Nanobody design against a Chloroflexota ribonuclease H

The target is ribonuclease H from unclassified Chloroflexota: MIEIYTDGACKGNPGKGGWAAIIINQGNKSLISGANEHTTNNKMELTAVIRALETLVPGQTATVFSDSQYVINSITRNWKRNANLELWKEFDLLNQNLTVTWKWVKGHSGHALNEEADQLANKEVEKMNNKTT

The starting nanobody, numbered sequentially along its chain: QVQLVESGGGLVQAGGSLRLSCAASGSFRSILRMGWYRQAPGKQREVVATSNDDGSTTYADSVKGRFTISRDNDKNTVDLQMNNLKPEDTADYYCRALFAFSEETFTHYWGQGTQVTVSS

The two are predicted to dock like this:
């Protein structure tokens, strides 16, 4: 069983953003993250998911824990995808080759690894602020 | 857990019609979306049509006006009526559904697929 914990952060909307994913595969923990100098919170949330799914091999099964209503509802409620169309195309191609269980988690609800992903995403934003000062 | 079983595939002449059916079974709270995907030899799998639990539908541009998706929420089935079939519609057709197991837990499942061959 593979577990993935994602989060995105953005100072301003748009503004400087960061994304992170924590991947647990049979007890092995992997961390991936990145930054974007001009982005939105929703774009970072979706990017975290996409980059985590990219680490998987086609046919794998995973559970993704996300506190992003944008990501979860865009998947489950057929929300209009007027923004981030290229990212959603990328997502769809990855997702259709996997078996993903989506778990919506309420922000700051005691999910330690989602909190760690949040911290990593914010750290990416902080790195950019330090570079510009 | 859950299962999706497709039926109705086969060989058909160009211009003909075919109806695919997919039945969902197992233990779940609800089905948020049911739909049909296809994969031709050497091509990426693509969405054909979807039907959401709110009644909304979507279609690929290549099938609009020819294919009709319909859903029976009582039987947990989704059908794809395919009219005016063309050789380029030849593919493996897969049922896909998004199941809700709770208000917080959602999973996509694939059926095993059914082959459609449209001869010229």
């Amino acid at each position: 069983m593979i577990e993935i914990y994602t989060d995105g952060a953005c100072k301003g909307n748009p503004g400087k953003g960061g994304w992170a994913a924590i991947i647990i595969n049979q007890g092995n923990k992997s961390l991936i993250s990145g930054a974007n100098e001009h982005t939105t919170n929703n774009k970072m949330e979706l990017t975290a998911v996409i980059r985590a799914l990219e680490t998987l091999v086609p046919g794998q099964t995973a559970t993704v824990f996300s506190d992003s209503q944008y990501v979860i509802n865009s998947i489950t409620r057929n929300w209009k995808r007027n923004a981030n169309l290229e990212l959603w195309k990328e997502f769809d191609l990855l997702n259709q080759n996997l078996t993903v269980t989506w778990k919506w988690v309420k922000g700051h609800s005691g999910h330690a690894l989602n909190e760690e992903a949040d911290q990593l995403a914010n750290k990416e934003v902080e790195k950019m602020n330090n570079k510009t000062t | 857990q859950v299962q999706l079983v497709e039926s109705g595939g086969g060989l058909v002449q160009a211009g003909g019609s075919l109806r695919l059916s997919c039945a969902a079974s197992g233990s779940f709270r609800s089905i948020l979306r049911m739909g049909w995907y296809r994969q031709a030899p050497g091509k990426q799998r693509e969405v054909v049509a979807t039907s959401n639990d709110d009644g909304s539908t979507t279609y690929a541009d290549s099938v609009k006006g020819r294919f009709t998706i319909s859903r029976d929420n009582d039987k947990n089935t989704v059908d794809l009526q395919m009219n005016n079939l063309k050789p380029e519609d030849t593919a493996d057709y897969y049922c896909r559904a998004l199941f809700a197991f709770s208000e917080e837990t959602f999973t996509h499942y694939w059926g095993q697929g059914t082959q459609v061959t449209v001869s010229s």

Every structure and effect here is a prediction, and none rests on a binding measurement.

1. We begin with N52D in the binder's CDR2, where N52 rests against target N78. Affinity is expected to stay about the same, so the starting design remains the reference, our best so far. The aspartate only grazes N78, which suggests the original contact contributes little.

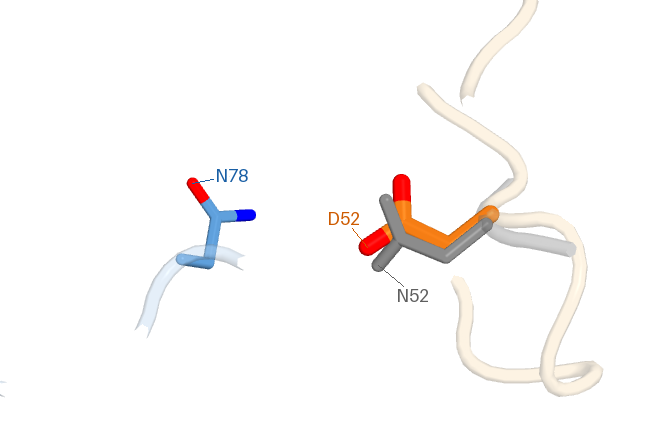
N52D beside target N78, with the old side chain gray, the new one orange and target residues blue. Only one of the repeated predictions is pictured each time, with dashes for its possible hydrogen bonds; the description keeps to bonds found in a majority of the models.

2. Next comes L98D+F106Y in CDR3. Binder L98 lies against target T76, while F106 contacts target I72, T76 and W102 and hydrogen-bonds to W102 backbone to backbone. This candidate is expected to reduce affinity sharply. It has no reliable modelled placement; both swaps add polarity to greasy contacts, but we cannot separate their effects.

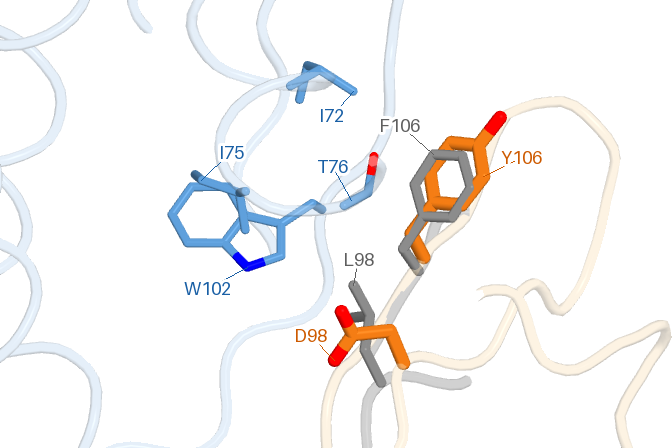
L98D+F106Y with target I72, I75, T76 and W102.

3. Now take R33E+N52S+E104T. Binder R33, in CDR1, hydrogen-bonds to the backbone of target I75, and N52 touches target N78. In CDR3, E104 leans on target W104 and pairs with its backbone. Predicted affinity is essentially unchanged, and the reference stands. E33 and S52 both hydrogen-bond to N78, perhaps offsetting the lost I75 bond, while T104 preserves the W104 contacts.

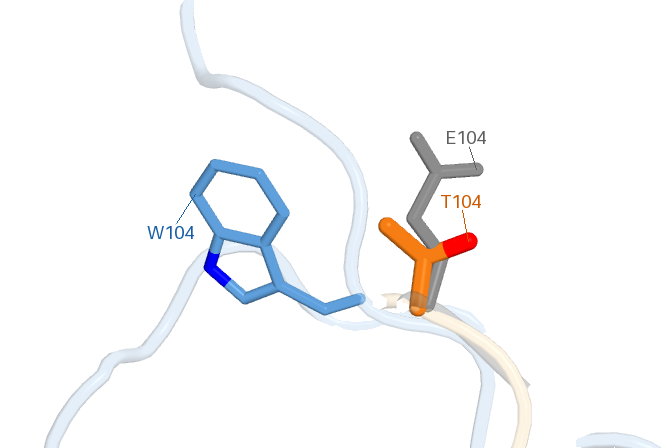
E104T beside target W104.

4. H108F replaces a CDR3 histidine that only brushes target I75, N95, T99, V100 and W102. The swap is expected to enhance affinity, and this candidate becomes the reference. F108 settles against I75, and a nonpolar ring probably suits that hydrocarbon side chain better than polar histidine does.

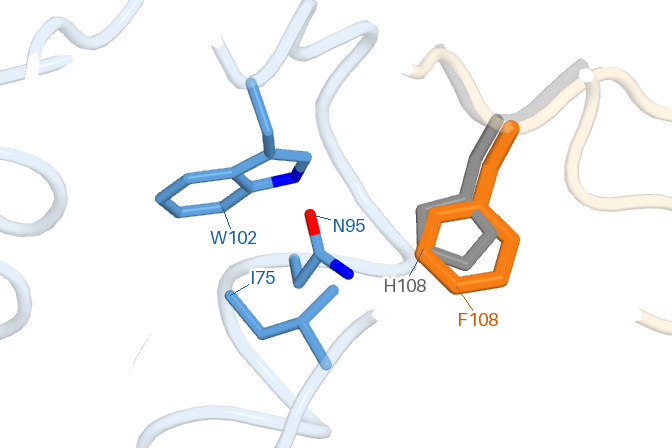
H108F among target I75, N95 and W102.

5. With L98T, we change only the binder leucine that meets target T76. A large reduction in affinity is expected, so the leucine stays. The model finds no trustworthy arrangement for the complex. Threonine is shorter and more polar, so this spot likely needs leucine's reach and hydrophobic surface.

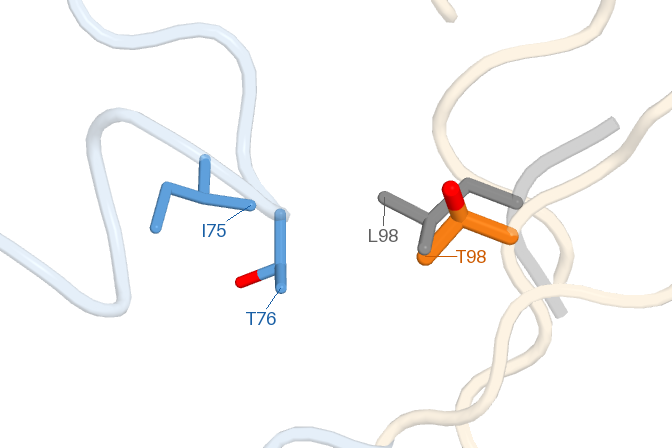
L98T near target I75 and T76.

6. Consider F101W+E104T, both in CDR3. Binder F101 has no lasting target contact, and in the current reference E104 holds target W104 only through the backbone. Together they are expected to enhance affinity, and both carry forward. W101 still makes no consistent contact, while T104 keeps the backbone bond and also rests on W104. Threonine's preference for strands may help, but E104T was part of a neutral combination in candidate 3, so neither swap can claim the gain.

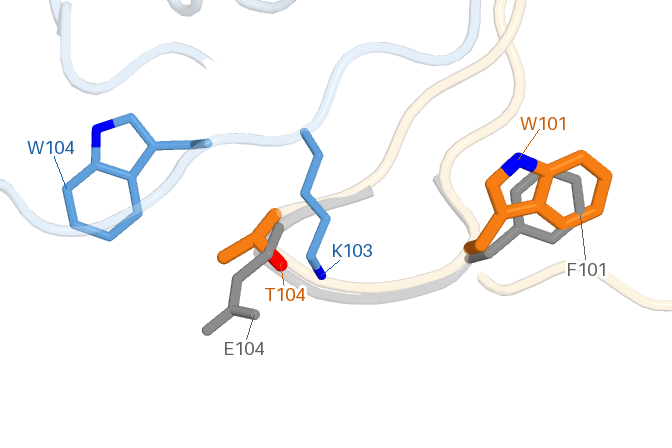
F101W+E104T with target K103 and W104.

7. Here the swaps are N52S+F106W. Binder N52 now only skims target N78, and F106 lies against target T76 and W102, pairing with the latter's backbone. We expect no real change in affinity and keep the reference. S52 remains marginal, while W106 retains the old contacts and extends to target I72 and W104. A larger ring apparently fits, but the extra contact brings no evident benefit.

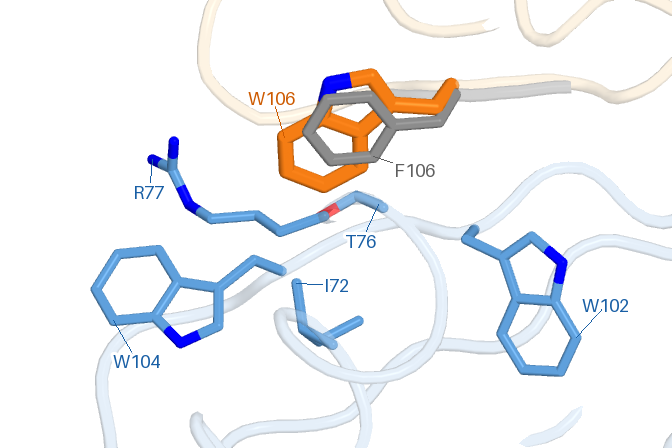
F106W among target I72, T76, R77, W102 and W104.

8. L32V changes a CDR1 leucine that sits against target T76. It is expected to reduce affinity, and we retain L32. Valine scarcely reaches T76. Since both residues are hydrophobic, the likely problem is the shorter side chain.

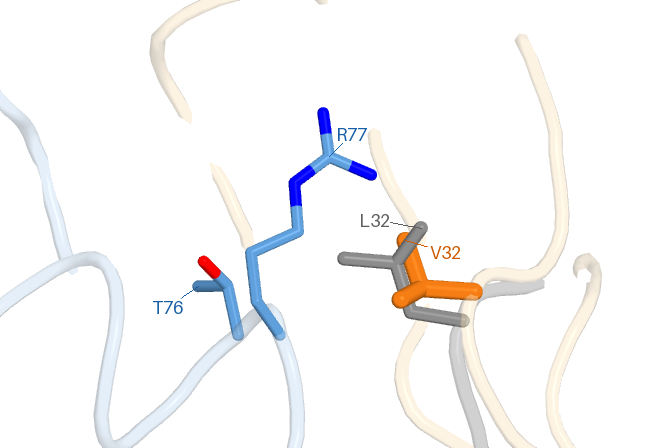
L32V near target T76 and R77.

9. We turn to D54S+L98K. Binder D54, in CDR2, has no persistent target contact, whereas L98 covers target T76. The pair is expected to reduce affinity greatly and is dropped. No dependable binding geometry emerges. D54S may contribute, but lysine is the likelier cause, since aspartate and threonine at 98 accompanied the same collapse.

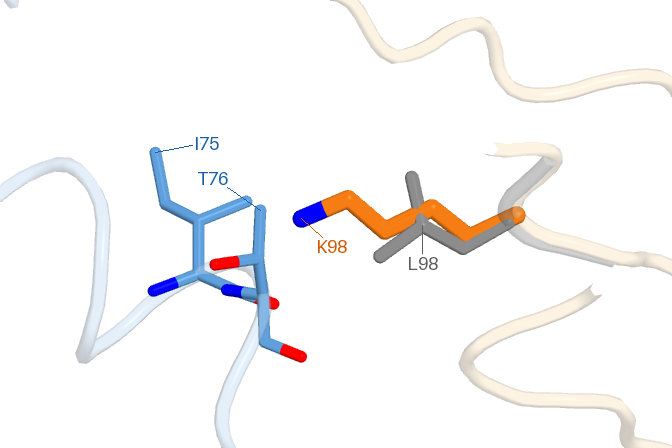
L98K near target I75 and T76, with the variant laid onto the earlier design's pose.

10. In T58N+T105S, binder T58 of CDR2 has no regular target partner, and T105 of CDR3 lightly touches target T101, W102 and K103. Enhanced affinity is expected, making this the new reference. N58 just reaches target N78, and S105 nestles against K103. Losing a methyl group may let CDR3 sit closer, though the asparagine could matter as well.

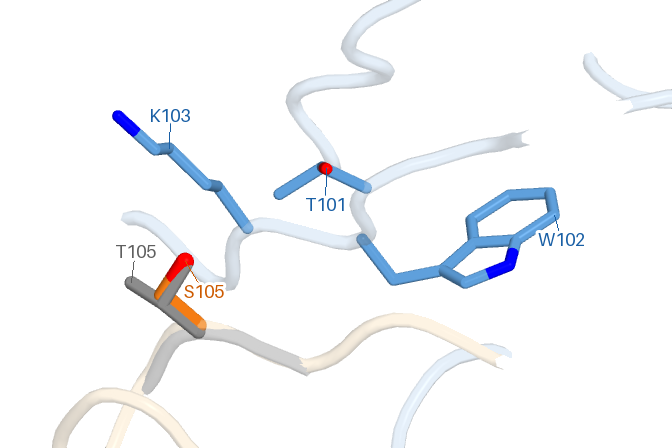
T105S beside target T101, W102 and K103.

11. This candidate combines W101E+F106W+F108H in CDR3. Binder W101 grazes target T101, F106 contacts target T76 and W102, and F108 rests on target I75. The set is expected to reduce affinity substantially, so the reference holds. E101 remains peripheral, W106 again spreads to target I72 and W104, and H108 trades the I75 contact for a backbone bond with target V100. Undoing the swap from candidate 4 probably costs something, and the glutamate may add to it; W106 was tolerated in candidate 7.

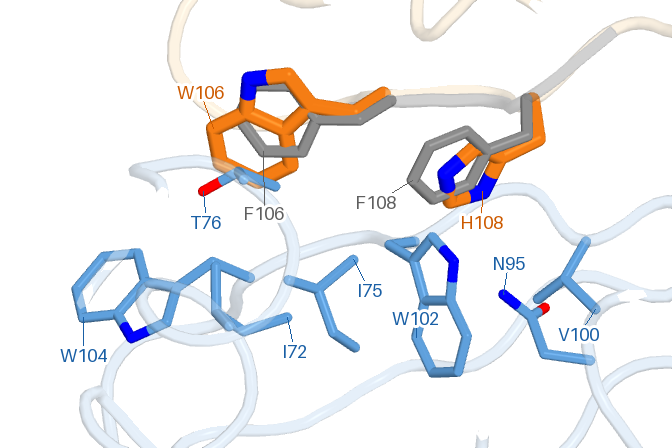
F106W+F108H with target I72, I75, T76, N95, V100, W102 and W104.

12. Now we try R96W+F106Y. Binder R96, at the base of CDR3, lies along target Q96, and F106 meets target T76 and W102. A steep reduction in affinity is expected, and neither swap is kept. W96 loses touch with the target, while Y106 keeps T76 and the backbone bond but no longer nestles against W102. In the binder's framework, W110 loses its hydrogen bond to the Q96 backbone and R45 gains one; binder R33 also picks up target N78. Those gains apparently cannot compensate, and either swap could be responsible.

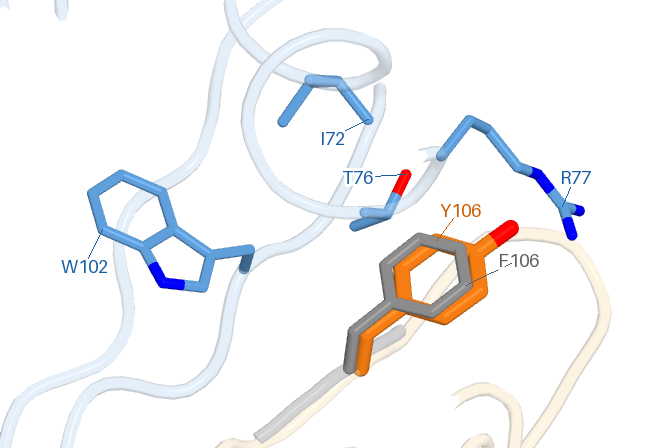
F106Y among target I72, T76, R77 and W102.

13. I31V+N52G+A100S places a swap in each CDR. Binder I31 and A100 have no stable target contacts, and N52 only brushes target N78. The combination is expected to enhance affinity and becomes the reference. The new residues are just as detached, but binder R33 now lies against target T76 and R77, although it also nears the like charge of target R81. The loops may have settled differently; the swapped residues' own contacts do not explain the gain.

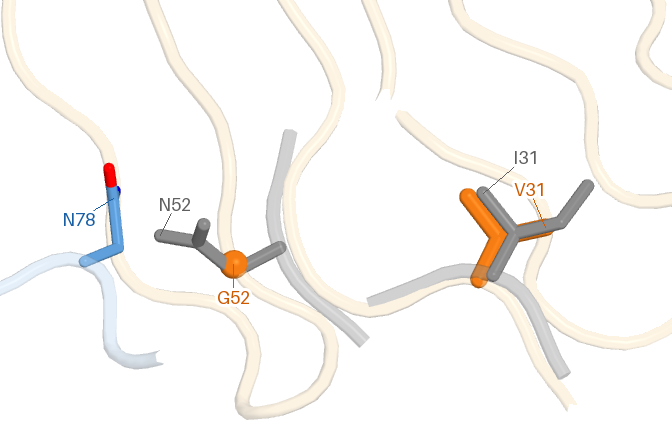
I31V+N52G, shown with target N78.

14. N58T+S100A restores two starting residues. In the reference, binder N58 hydrogen-bonds to the backbone of target N78, and S100 has no regular target contact. This is expected to reduce affinity heavily, so both reversions are discarded. T58 only grazes N78, and A100 stays clear of the target. Binder T50 also loses its hydrogen bond to N78, and R33 leaves target R77. Asparagine's longer amide side chain plausibly supports this polar network, although S100 may help shape the binder.

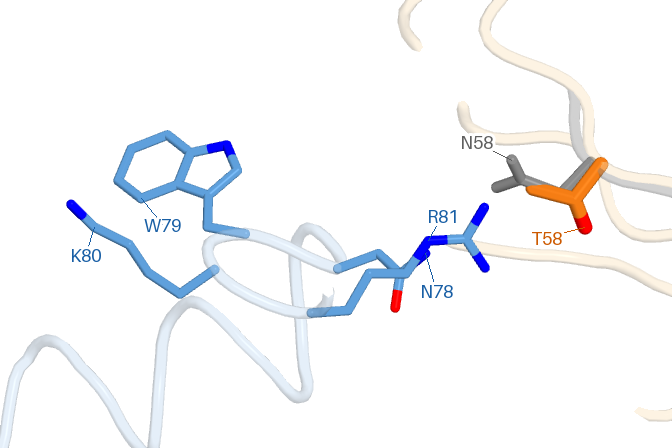
N58T near target N78, W79, K80 and R81.

15. R33T+R96L replaces two binder arginines. R33 hydrogen-bonds to the target I75 backbone and stretches across T76, R77 and N78, close to R81; R96 rests on target Q96. Affinity is expected to fall sharply, and the reference stays. T33 touches only N78, L96 has no lasting contact, and binder W110 again loses its bond to the Q96 backbone. That loss accompanies both replacements at 96, suggesting the arginine helps hold this edge together, though the shorter residue at 33 may also cost affinity.

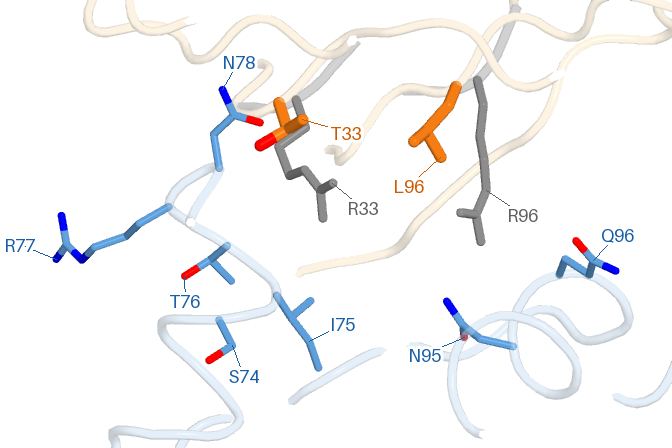
R33T+R96L with target S74, I75, T76, R77, N78, N95 and Q96.

The best design overall is candidate 13, which carries I31V+N52G+T58N+A100S+F101W+E104T+T105S+H108F. Its interface is modelled with confidence, and it is expected to enhance affinity greatly over the start.

Its sequence is: QVQLVESGGGLVQAGGSLRLSCAASGSFRSVLRMGWYRQAPGKQREVVATSGDDGSTNYADSVKGRFTISRDNDKNTVDLQMNNLKPEDTADYYCRALFSWSETSFTFYWGQGTQVTVSS

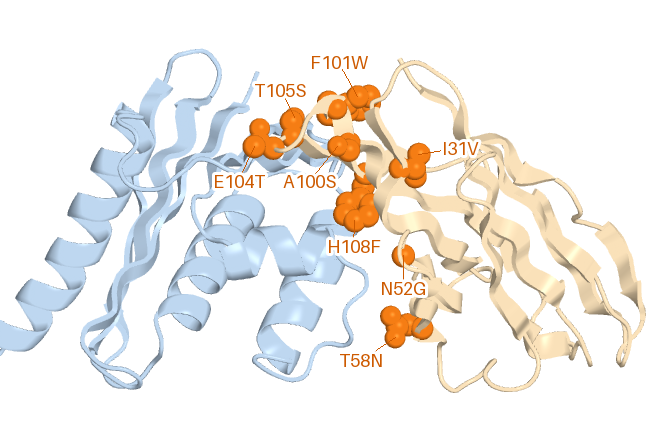
The whole final complex, with the target pale blue, the binder pale orange and side chains that differ from the start as orange spheres.

So what does this target want? The predictions favor hydrophobic cover over its helix at I75 and T76, supplied by leucines at binder positions 32 and 98 and phenylalanines at 106 and 108. Alongside, they favor CDR3 pairing with the target strand through backbone bonds from binder T104 to target W104 and binder F106 to target W102. Small hydroxyl side chains fit here, with binder S105 against target K103 and binder T107 hydrogen-bonding to target T101.

At the edges, the favored design offers target N78 hydrogen bonds from binder T50, S56 and N58. Binder R33 reaches the target I75 backbone, and binder R96 and W110 hold target Q96, although the arginines were never tested alone. Binder position 52 appears permissive.

The predictions argue against polar or charged residues at binder 98, a shorter side chain at 32 and histidine at 108. More tentatively, because those swaps came in combinations, they disfavor tyrosine at 106, threonine at 58 and hydrophobic replacements for R96.